# Substitutions in an antibody Fv against a Chromatiaceae protein

The target is a putative polyhydroxyalkanoic acid system protein from Chromatiaceae.

Target sequence, possibly one domain of the protein: MSRIHFTRRHRLGVDEARVRISEVAQRLEREFHVACRWQGNRLSFKRSGVSGRIDVGEDAVTLDVHLGLFLLPMRQTIANRIDDKLTHVLS

Starting Fv, with heavy (HC) and light (LC) chains each numbered sequentially: VH: EVQLVESGGGLVQPGGSLRLSCAASGFTLSDKSIHWVRQATGKGLEWVSGIFPGGIKIYPDSVKGRFTISRENAKNSLYLQMNSLRAGDTAVYYCARLIILEEYLLALFDVWGQGTTVTVSS VL: DIQMTQSPSTLSASVGDRVTITCRASQSIYWFLAWYQQKPGKAPKLLIYKGSTLDSGVPSRFSGSGSGTEFTLTISSLQPDDFATYYCKQHLDKPTFGQGTKVEIK

Folding the sequences together gives this model.
Amino acid sequence: MSRIHFTRRHRLGVDEARVRISEVAQRLEREFHVACRWQGNRLSFKRSGVSGRIDVGEDAVTLDVHLGLFLLPMRQTIANRIDDKLTHVLS
Amino acid sequence: EVQLVESGGGLVQPGGSLRLSCAASGFTLSDKSIHWVRQATGKGLEWVSGIFPGGIKIYPDSVKGRFTISRENAKNSLYLQMNSLRAGDTAVYYCARLIILEEYLLALFDVWGQGTTVTVSS
Amino acid sequence: DIQMTQSPSTLSASVGDRVTITCRASQSIYWFLAWYQQKPGKAPKLLIYKGSTLDSGVPSRFSGSGSGTEFTLTISSLQPDDFATYYCKQHLDKPTFGQGTKVEIK
Repeated sequence: MSRIHFTRRHRLGVDEARVRISEVAQRLEREFHVACRWQGNRLSFKRSGVSGRIDVGEDAVTLDVHLGLFLLPMRQTIANRIDDKLTHVLS
Repeated sequence: EVQLVESGGGLVQPGGSLRLSCAASGFTLSDKSIHWVRQATGKGLEWVSGIFPGGIKIYPDSVKGRFTISRENAKNSLYLQMNSLRAGDTAVYYCARLIILEEYLLALFDVWGQGTTVTVSS
Repeated sequence: DIQMTQSPSTLSASVGDRVTITCRASQSIYWFLAWYQQKPGKAPKLLIYKGSTLDSGVPSRFSGSGSGTEFTLTISSLQPDDFATYYCKQHLDKPTFGQGTKVEIK
């Protein structure tokens, strides 16, 4: 079972970071048909074969994603695409 | 041209063993996920095993502990060792290549072999 | 696991008929559905993926529609080459197939 985990720093504060992460959530829903839900400062996302969360803090966000077996060959590709999007929206 | 050719099917008694082979040509087998899918006479298709480029092997509960998938990269070949065979394992066995369409994060079986028949009968 | 249920199991039709086959998933698979064609003694052949995208070389008389839990394969004008068994398959996670729909000559 493959997991993607990383933390990215930001200087936005939690409220603005949540707004920016909501833009990521909309792209995830549109492009990959994941279901996204906020629970406090945690964005959870899920579809068959992919699940994860983004925890939004005052100066960092933490990503944790679990991939199903059929997407294992793409682990690094998926990690890079998420990291690029997070870096962009949090800058 | 991409091809998969299965072999090793035959008649075997319940409790017996059989080893299937799948030879790949036109691509490097270790670069792709390759799977076994079976079809009983007059029935639908059932996935029975897979191996990924990194060597991770997966099985459904119906065959777990009895079937072992493996590959031999030097021969560009995939194998299915089937032990403790039952009448319910009687089927045509196909090997199939799984591709991933990266833009959509989709996994598809795009190439299938012609199949090899396994009959488990007293 | 995601269960796939096809209807009908068998369909009798004449050349030129419009044929419709339905596939239902036990939970939403969004648009992650493929259709395969299998002729007797032959391997399955991919026809449609992503619910509605035709694989290369597939005749335009084949079309796929639907999303979520309900999907349809349509053959707009059945040809002699189309008498075969058709399977749906979800391609989101572990492959699970429908039980098949056999299209027979009337």

All structures and effects on binding described here are computed predictions, not measurements.

Trial 1. The starting design, our first template, receives L to R at HC position 98, I to L at HC 100, Y to K at LC 30 and F to W at LC 32. It has no reliable placement on the target, so the old contacts are unknown. For these substitutions, the model expects binding to fall. The variant cannot be placed either, leaving no structural explanation, and the template stays.

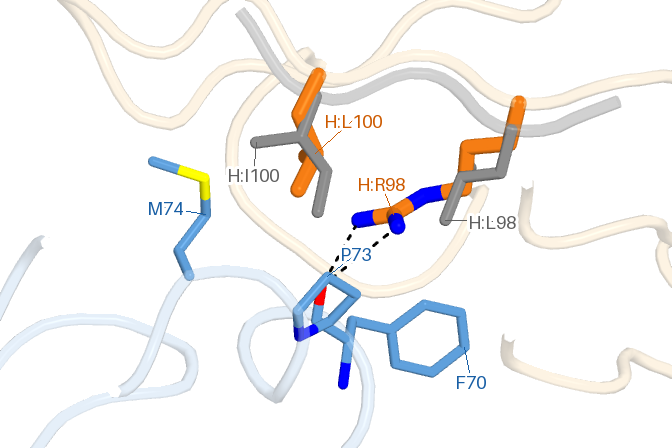
HC I to L at 100 and L to R at 98, with old side chains gray, new ones orange, and target F70, P73 and M74 blue. In every panel, a dashed line is a polar contact in that particular model; the text goes by what most predictions agree on, which may be fewer bonds.

Trial 2. The substitution is W to I at LC position 31, in CDR-L1, whose contacts are likewise unknown. Here the call is that predicted binding is up. The Fv now adopts a defined pose, although LC I31 makes no consistent contact. Removing the bulky indole may let the surfaces approach each other. This variant becomes the template.

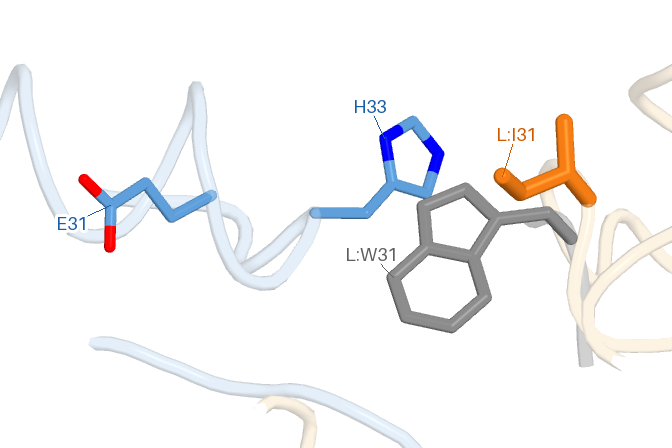
LC W to I at 31, with target E31 and H33.

Trial 3. This trial combines I to F at HC position 58, L to F at HC 98, I to L at HC 100 and K to S at LC 94. HC I58 lies against target L69 and F70, HC L98 against target F70, and HC I100 against target L71 and M74. LC K94 grazes target F70. In the modelled complex, the combination is strongly affinity-reducing. No reliable pose remains, perhaps because two added rings crowd target F70. The template is kept.

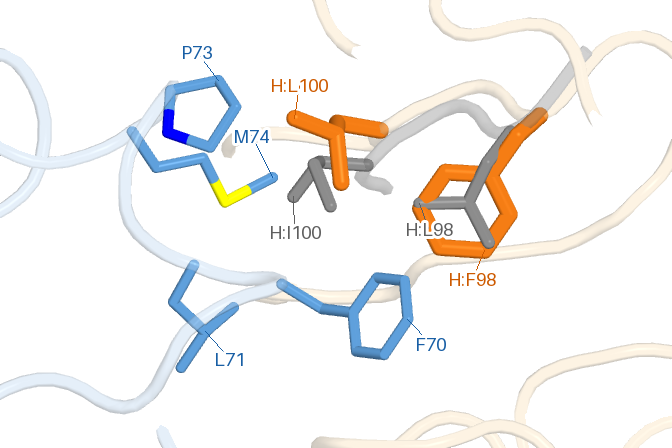
HC I to L at 100 and L to F at 98, with target F70, L71, P73 and M74.

Trial 4. The substitutions are I to V at HC position 56, L to K at HC 105, L to F at LC 92 and D to N at LC 93. HC I56 touches target L72, while HC L105, in CDR-H3, meets target L71 and I78 and forms a backbone hydrogen bond with target R47. LC L92 contacts target R47 and S48, and LC D93 brushes target S48, G49 and F70. Under these substitutions, predicted binding is far worse. The pose becomes uncertain. Placing lysine against a nonpolar patch is one plausible cause, and the template stands.

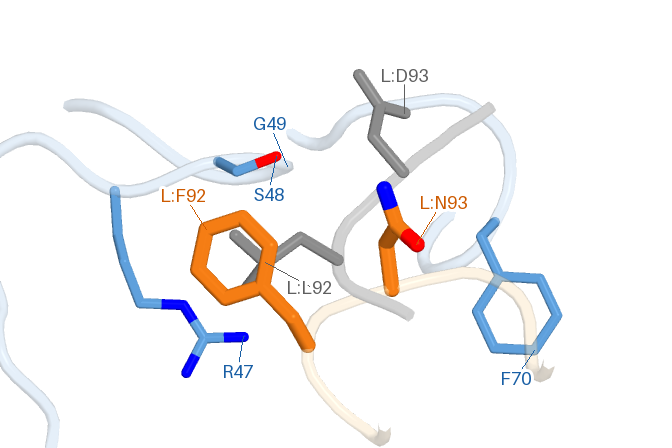
LC L to F at 92 and D to N at 93, with target R47, S48, G49 and F70.

Trial 5. The template receives F to Y at HC position 52, I to W at HC 56, A to L at HC 107 and P to Y at LC 95. HC F52 covers target L69, F70 and P73, HC I56 meets target L72, and LC P95 meets target F70. HC A107 has no lasting contact. With these in place, predicted binding falls sharply. The Fv cannot be placed reliably. All four side chains grow, suggesting overcrowding, and none is retained.

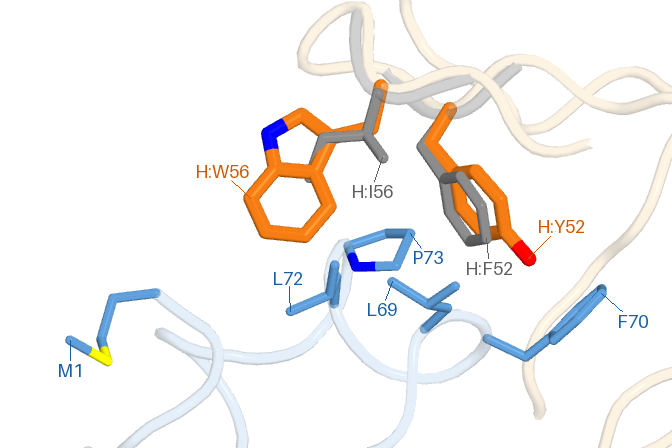
HC F to Y at 52 and I to W at 56, overlaid on the template's pose, with target L69, F70, L72 and P73.

Trial 6. The substitution is Y to D at LC position 30, where the CDR-L1 tyrosine rests against target H33. For this substitution, the model expects binding to rise. Aspartate keeps that contact and adds a hydrogen bond to the histidine. A carboxylate suits an imidazole partner, which probably outweighs the packing lost between HC L98 and target F70 and between LC L92 and target R47. This variant becomes the template.

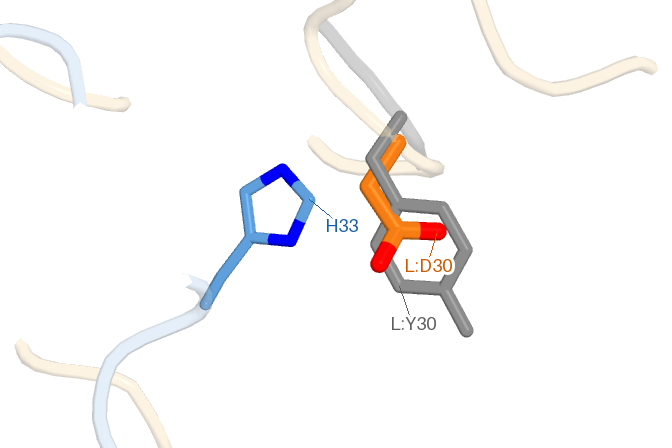
LC Y to D at 30, with target H33.

Trial 7. This trial combines Y to I at HC position 104 with D to V at LC 30, D to N at LC 93 and P to A at LC 95. HC Y104 touches target E31 and has a backbone hydrogen bond with target R47. LC D30 bonds to target H33, LC D93 meets target S48 and G49, and LC P95 meets target F70. The prediction here is that binding is down. The backbone bond survives, but the target E31 contact and H33 bond disappear, and LC N93 and A95 only skim the surface. Any of these losses could contribute. The template stays.

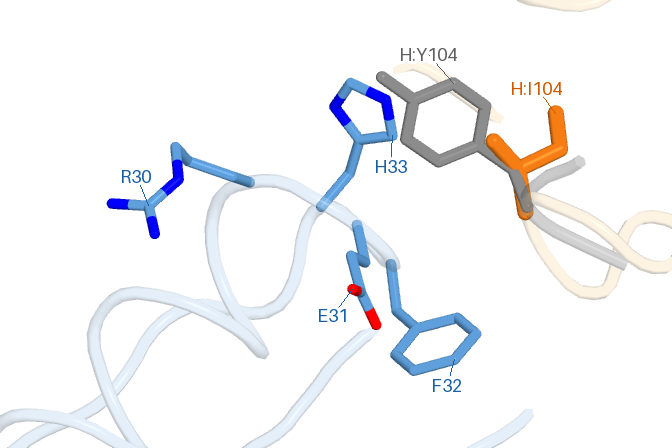
HC Y to I at 104, with target R30, E31, F32 and H33.

Trial 8. The substitution is P to I at LC position 95, where the CDR-L3 proline abuts target F70. In the complex, this is predicted to be an affinity-reducing change. Isoleucine still reaches target F70, but HC W47 and LC K94 lose touch with it, while HC L98 regains it and other contacts form nearby. Proline's rigid ring may help shape the pocket, and the template keeps it.

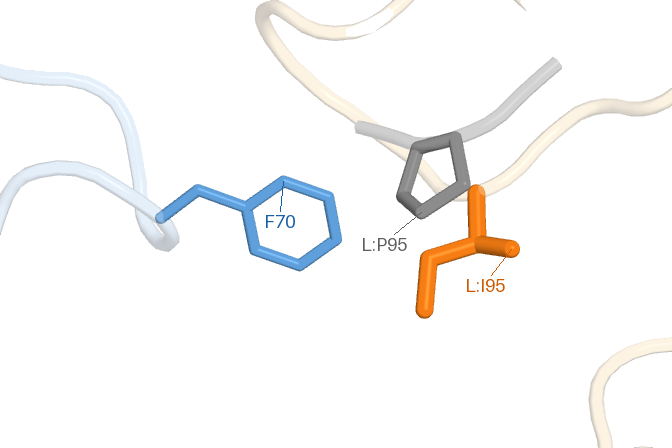
LC P to I at 95, with target F70.

Trial 9. The substitutions are F to K at HC position 52, D to G at LC 30, L to P at LC 92 and P to G at LC 95. HC F52 covers target L69, F70 and P73, and LC P95 also meets target F70. LC D30 bonds to target H33, while LC L92 touches target H33 and S48 and has a backbone hydrogen bond with target R47. Under this set, modelled binding is far worse. No dependable pose emerges, possibly because aromatic packing is removed while CDR-L3 is reshaped. The template is unchanged.

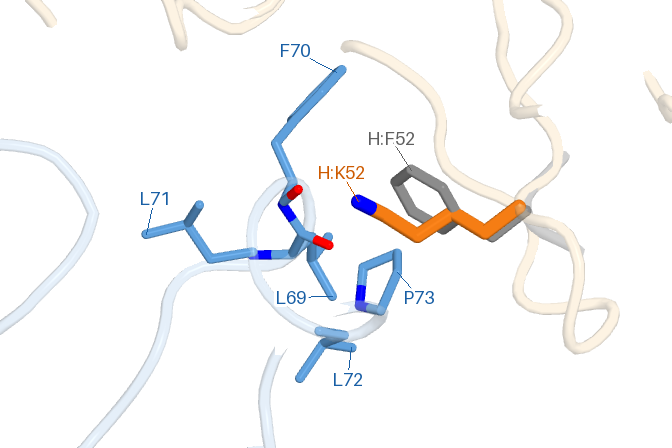
HC F to K at 52, overlaid on the template's pose, with target L69 through P73.

Trial 10. The substitution is G to N at HC position 54, a CDR-H2 site without consistent target contact. With asparagine in place, predicted binding stays about level. It too makes no lasting contact, although HC L98 regains target F70. The site appears peripheral, and the template keeps glycine.

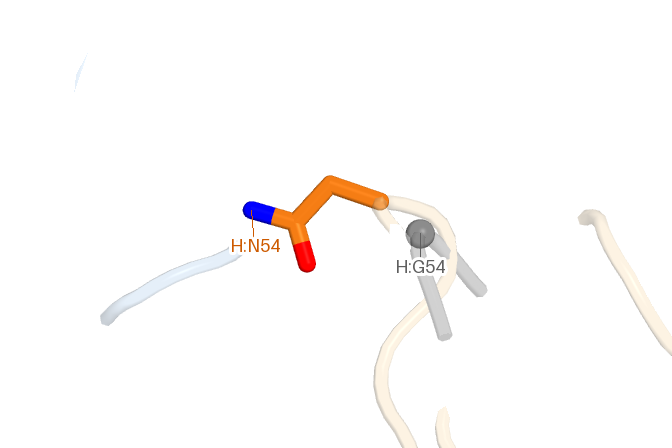
HC G to N at 54, with no target residue near enough to draw.

Trial 11. The substitution is I to E at HC position 58, where the CDR-H2 isoleucine lies against target L69 and F70. For this substitution, the model expects binding to fall. Glutamate keeps target L69 but loses F70, and HC F52 loses target P73, despite gains elsewhere. A carboxylate is probably costly to bury beside these nonpolar side chains. The template stands.

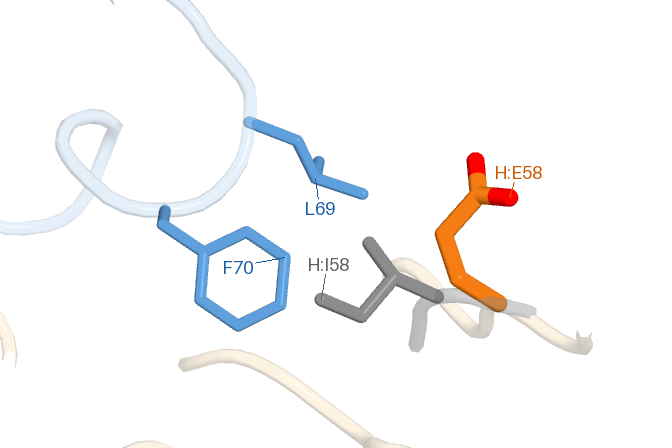
HC I to E at 58, with target L69 and F70.

Trial 12. The template receives F to Y at HC position 52, L to D at HC 106, L to D at LC 92 and K to T at LC 94. HC F52 covers target L69, F70 and P73, LC L92 engages target H33, R47 and S48, and LC K94 meets target F70. HC L106 has no lasting contact. Here the call is that predicted binding is up. LC D92 forms a salt bridge with target K46 and a hydrogen bond to the target G49 backbone. HC Y52 bonds to the target L69 backbone and touches target L72 and P73. LC T94 grazes target L69, and HC D106 remains unengaged. The new polar pairings may explain the gain, though none is tested alone. This variant becomes the template.

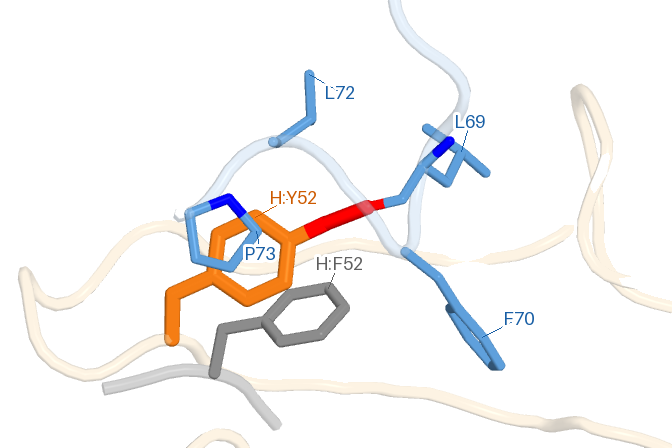
HC F to Y at 52, with target L69, F70, L72 and P73.

Trial 13. This trial combines S to V at HC position 33, Y to F at HC 52, L to Y at HC 105 and F to P at LC 32. HC S33 brushes target P73, HC Y52 bonds to target L69, HC L105 engages target R47, L71, M74 and I78, and LC F32 covers target R47 and S48. In the modelled complex, the variant has greatly reduced affinity. HC V33 rests against target P73 and HC Y105 adds a hydrogen bond to target R81, but HC F52 lacks the tyrosine's bond and LC P32 disengages. LC D30 and D93 also lose bonds to the backbones of target S48 and L69, respectively, suggesting a disturbed LC interface. The template stays.

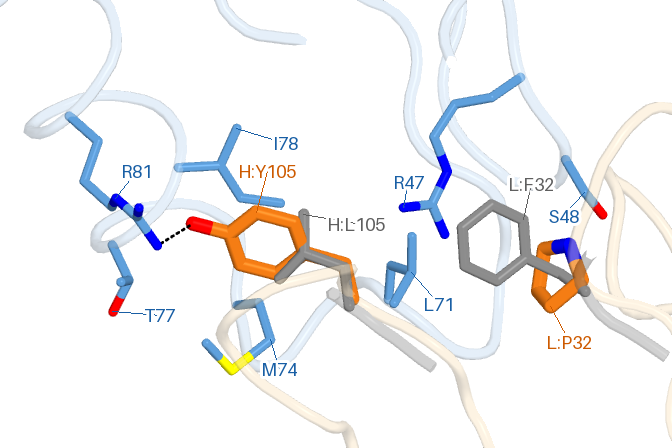
HC L to Y at 105 and LC F to P at 32, with target R47, S48, L71, M74, I78 and R81.

Trial 14. The substitutions are Y to F at HC position 52, Y to D at HC 104, G to A at LC 51 and H to Y at LC 91. HC Y52 and Y104 bond to target L69 and R47, respectively, LC H91 touches target F70, and LC G51 has no regular partner. Under these substitutions, predicted binding is much worse. LC Y91 trades target F70 for a backbone bond with target S48. HC F52 meets target F70 and P73, HC D104 keeps its backbone bond, and LC A51 stays unengaged. Target R47 gains a salt bridge with HC D106 but loses its bond with HC L105. The larger ring at LC 91 or the added CDR-H3 charge may shift the loops. The template is kept.

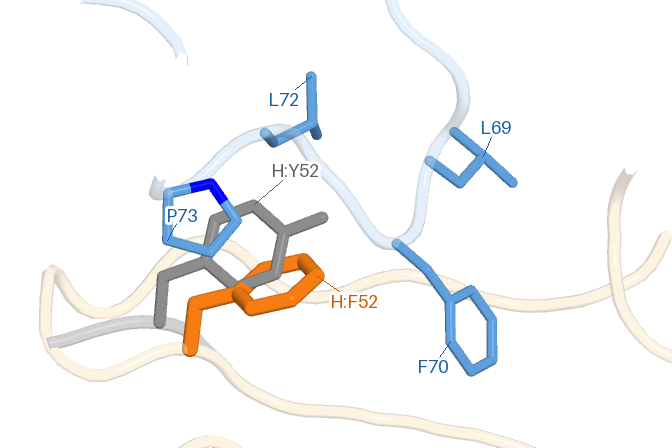
HC Y to F at 52, with target L69, F70, L72 and P73.

Trial 15. The template receives H to Y at HC position 35, Y to D at HC 52, L to R at HC 105 and I to V at LC 31. HC H35 meets target F70 and LC I31 meets target H33. HC Y52 engages target L69, L72 and P73, and HC L105 engages target R47, L71, M74 and I78. With these in place, computed binding falls steeply. The pose is no longer defined, plausibly because two new charges face nonpolar surface. The template stands.

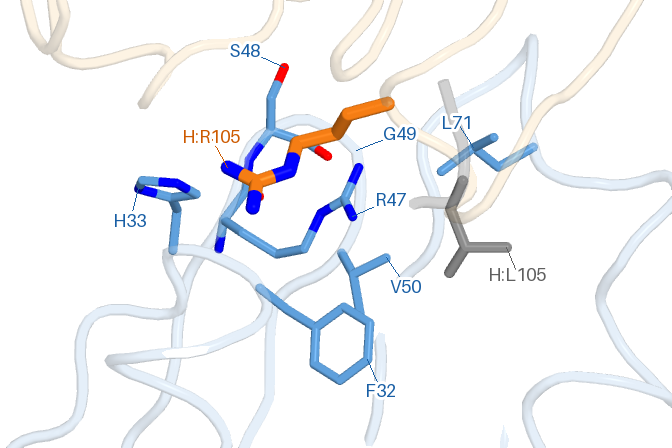
HC L to R at 105, overlaid on the template's pose, with target F32, H33, R47, V50 and L71.

Trial 16. This trial combines Y to F at HC position 52, P to A at HC 53, G to N at HC 54 and H to N at LC 91. HC Y52 engages target L69, L72 and P73, LC H91 touches target F70, and the other two lack consistent contacts. For this combination, the model expects binding to rise. HC F52 covers target F70 and P73, HC N54 grazes target P73, and HC A53 stays unengaged. LC N91 keeps target F70 and HC I58 regains it, while HC I100 and L105 lose target L71. Better enclosure of target F70 may be responsible, but no single substitution can take the credit. This variant becomes the template.

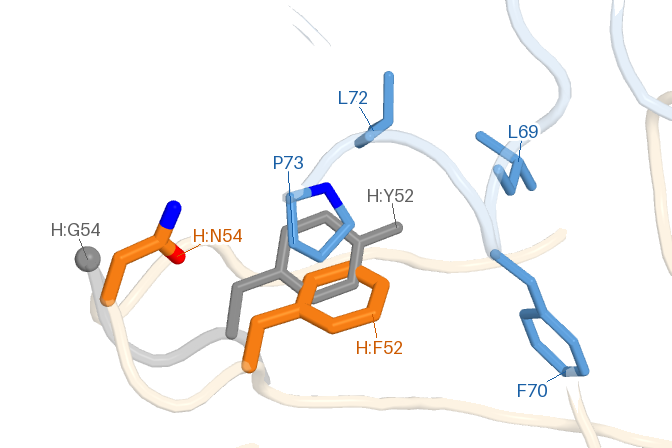
HC Y to F at 52 and G to N at 54, with target L69, F70, L72 and P73.

The trial 16 variant is the best overall. It is predicted to bind far better than the start, with moderate confidence in its interface. It carries the new residues HC A53, N54 and D106 and LC D30, I31, N91, D92 and T94.

Final sequence: VH: EVQLVESGGGLVQPGGSLRLSCAASGFTLSDKSIHWVRQATGKGLEWVSGIFANGIKIYPDSVKGRFTISRENAKNSLYLQMNSLRAGDTAVYYCARLIILEEYLDALFDVWGQGTTVTVSS VL: DIQMTQSPSTLSASVGDRVTITCRASQSIDIFLAWYQQKPGKAPKLLIYKGSTLDSGVPSRFSGSGSGTEFTLTISSLQPDDFATYYCKQNDDTPTFGQGTKVEIK

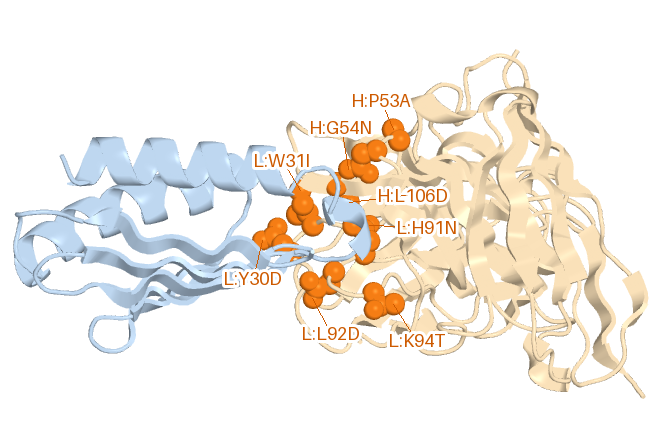
The final complex, with the target pale blue, the binder pale orange and side chains that differ from the start as orange spheres.

The predictions favor a snug, largely nonpolar pocket for target F70, lined by HC H35, W47, F52, I58, L98, A107 and F109 and LC N91 and P95. Beside it, aliphatic HC I100 and L105 together cover target P73, M74 and I78. HC 52 accepts either phenylalanine or tyrosine, so its hydrogen bond appears dispensable.

Around this core, they favor matched polar partners: LC D30 with target H33, LC D92 with target K46 and the G49 backbone, and LC D93 with target H66 and the L69 backbone. HC Y104 and L105 hold target R47 through backbone hydrogen bonds, while aromatic LC F32 lies over target H33, R47 and S48.

Single substitutions argue against tryptophan at LC 31, glutamate at HC 58 and isoleucine at LC 95. Less certainly, because they occur only in combinations, the predictions also disfavor charges at HC 52 or 105, extra bulk around target F70, and proline at LC 32 or 92.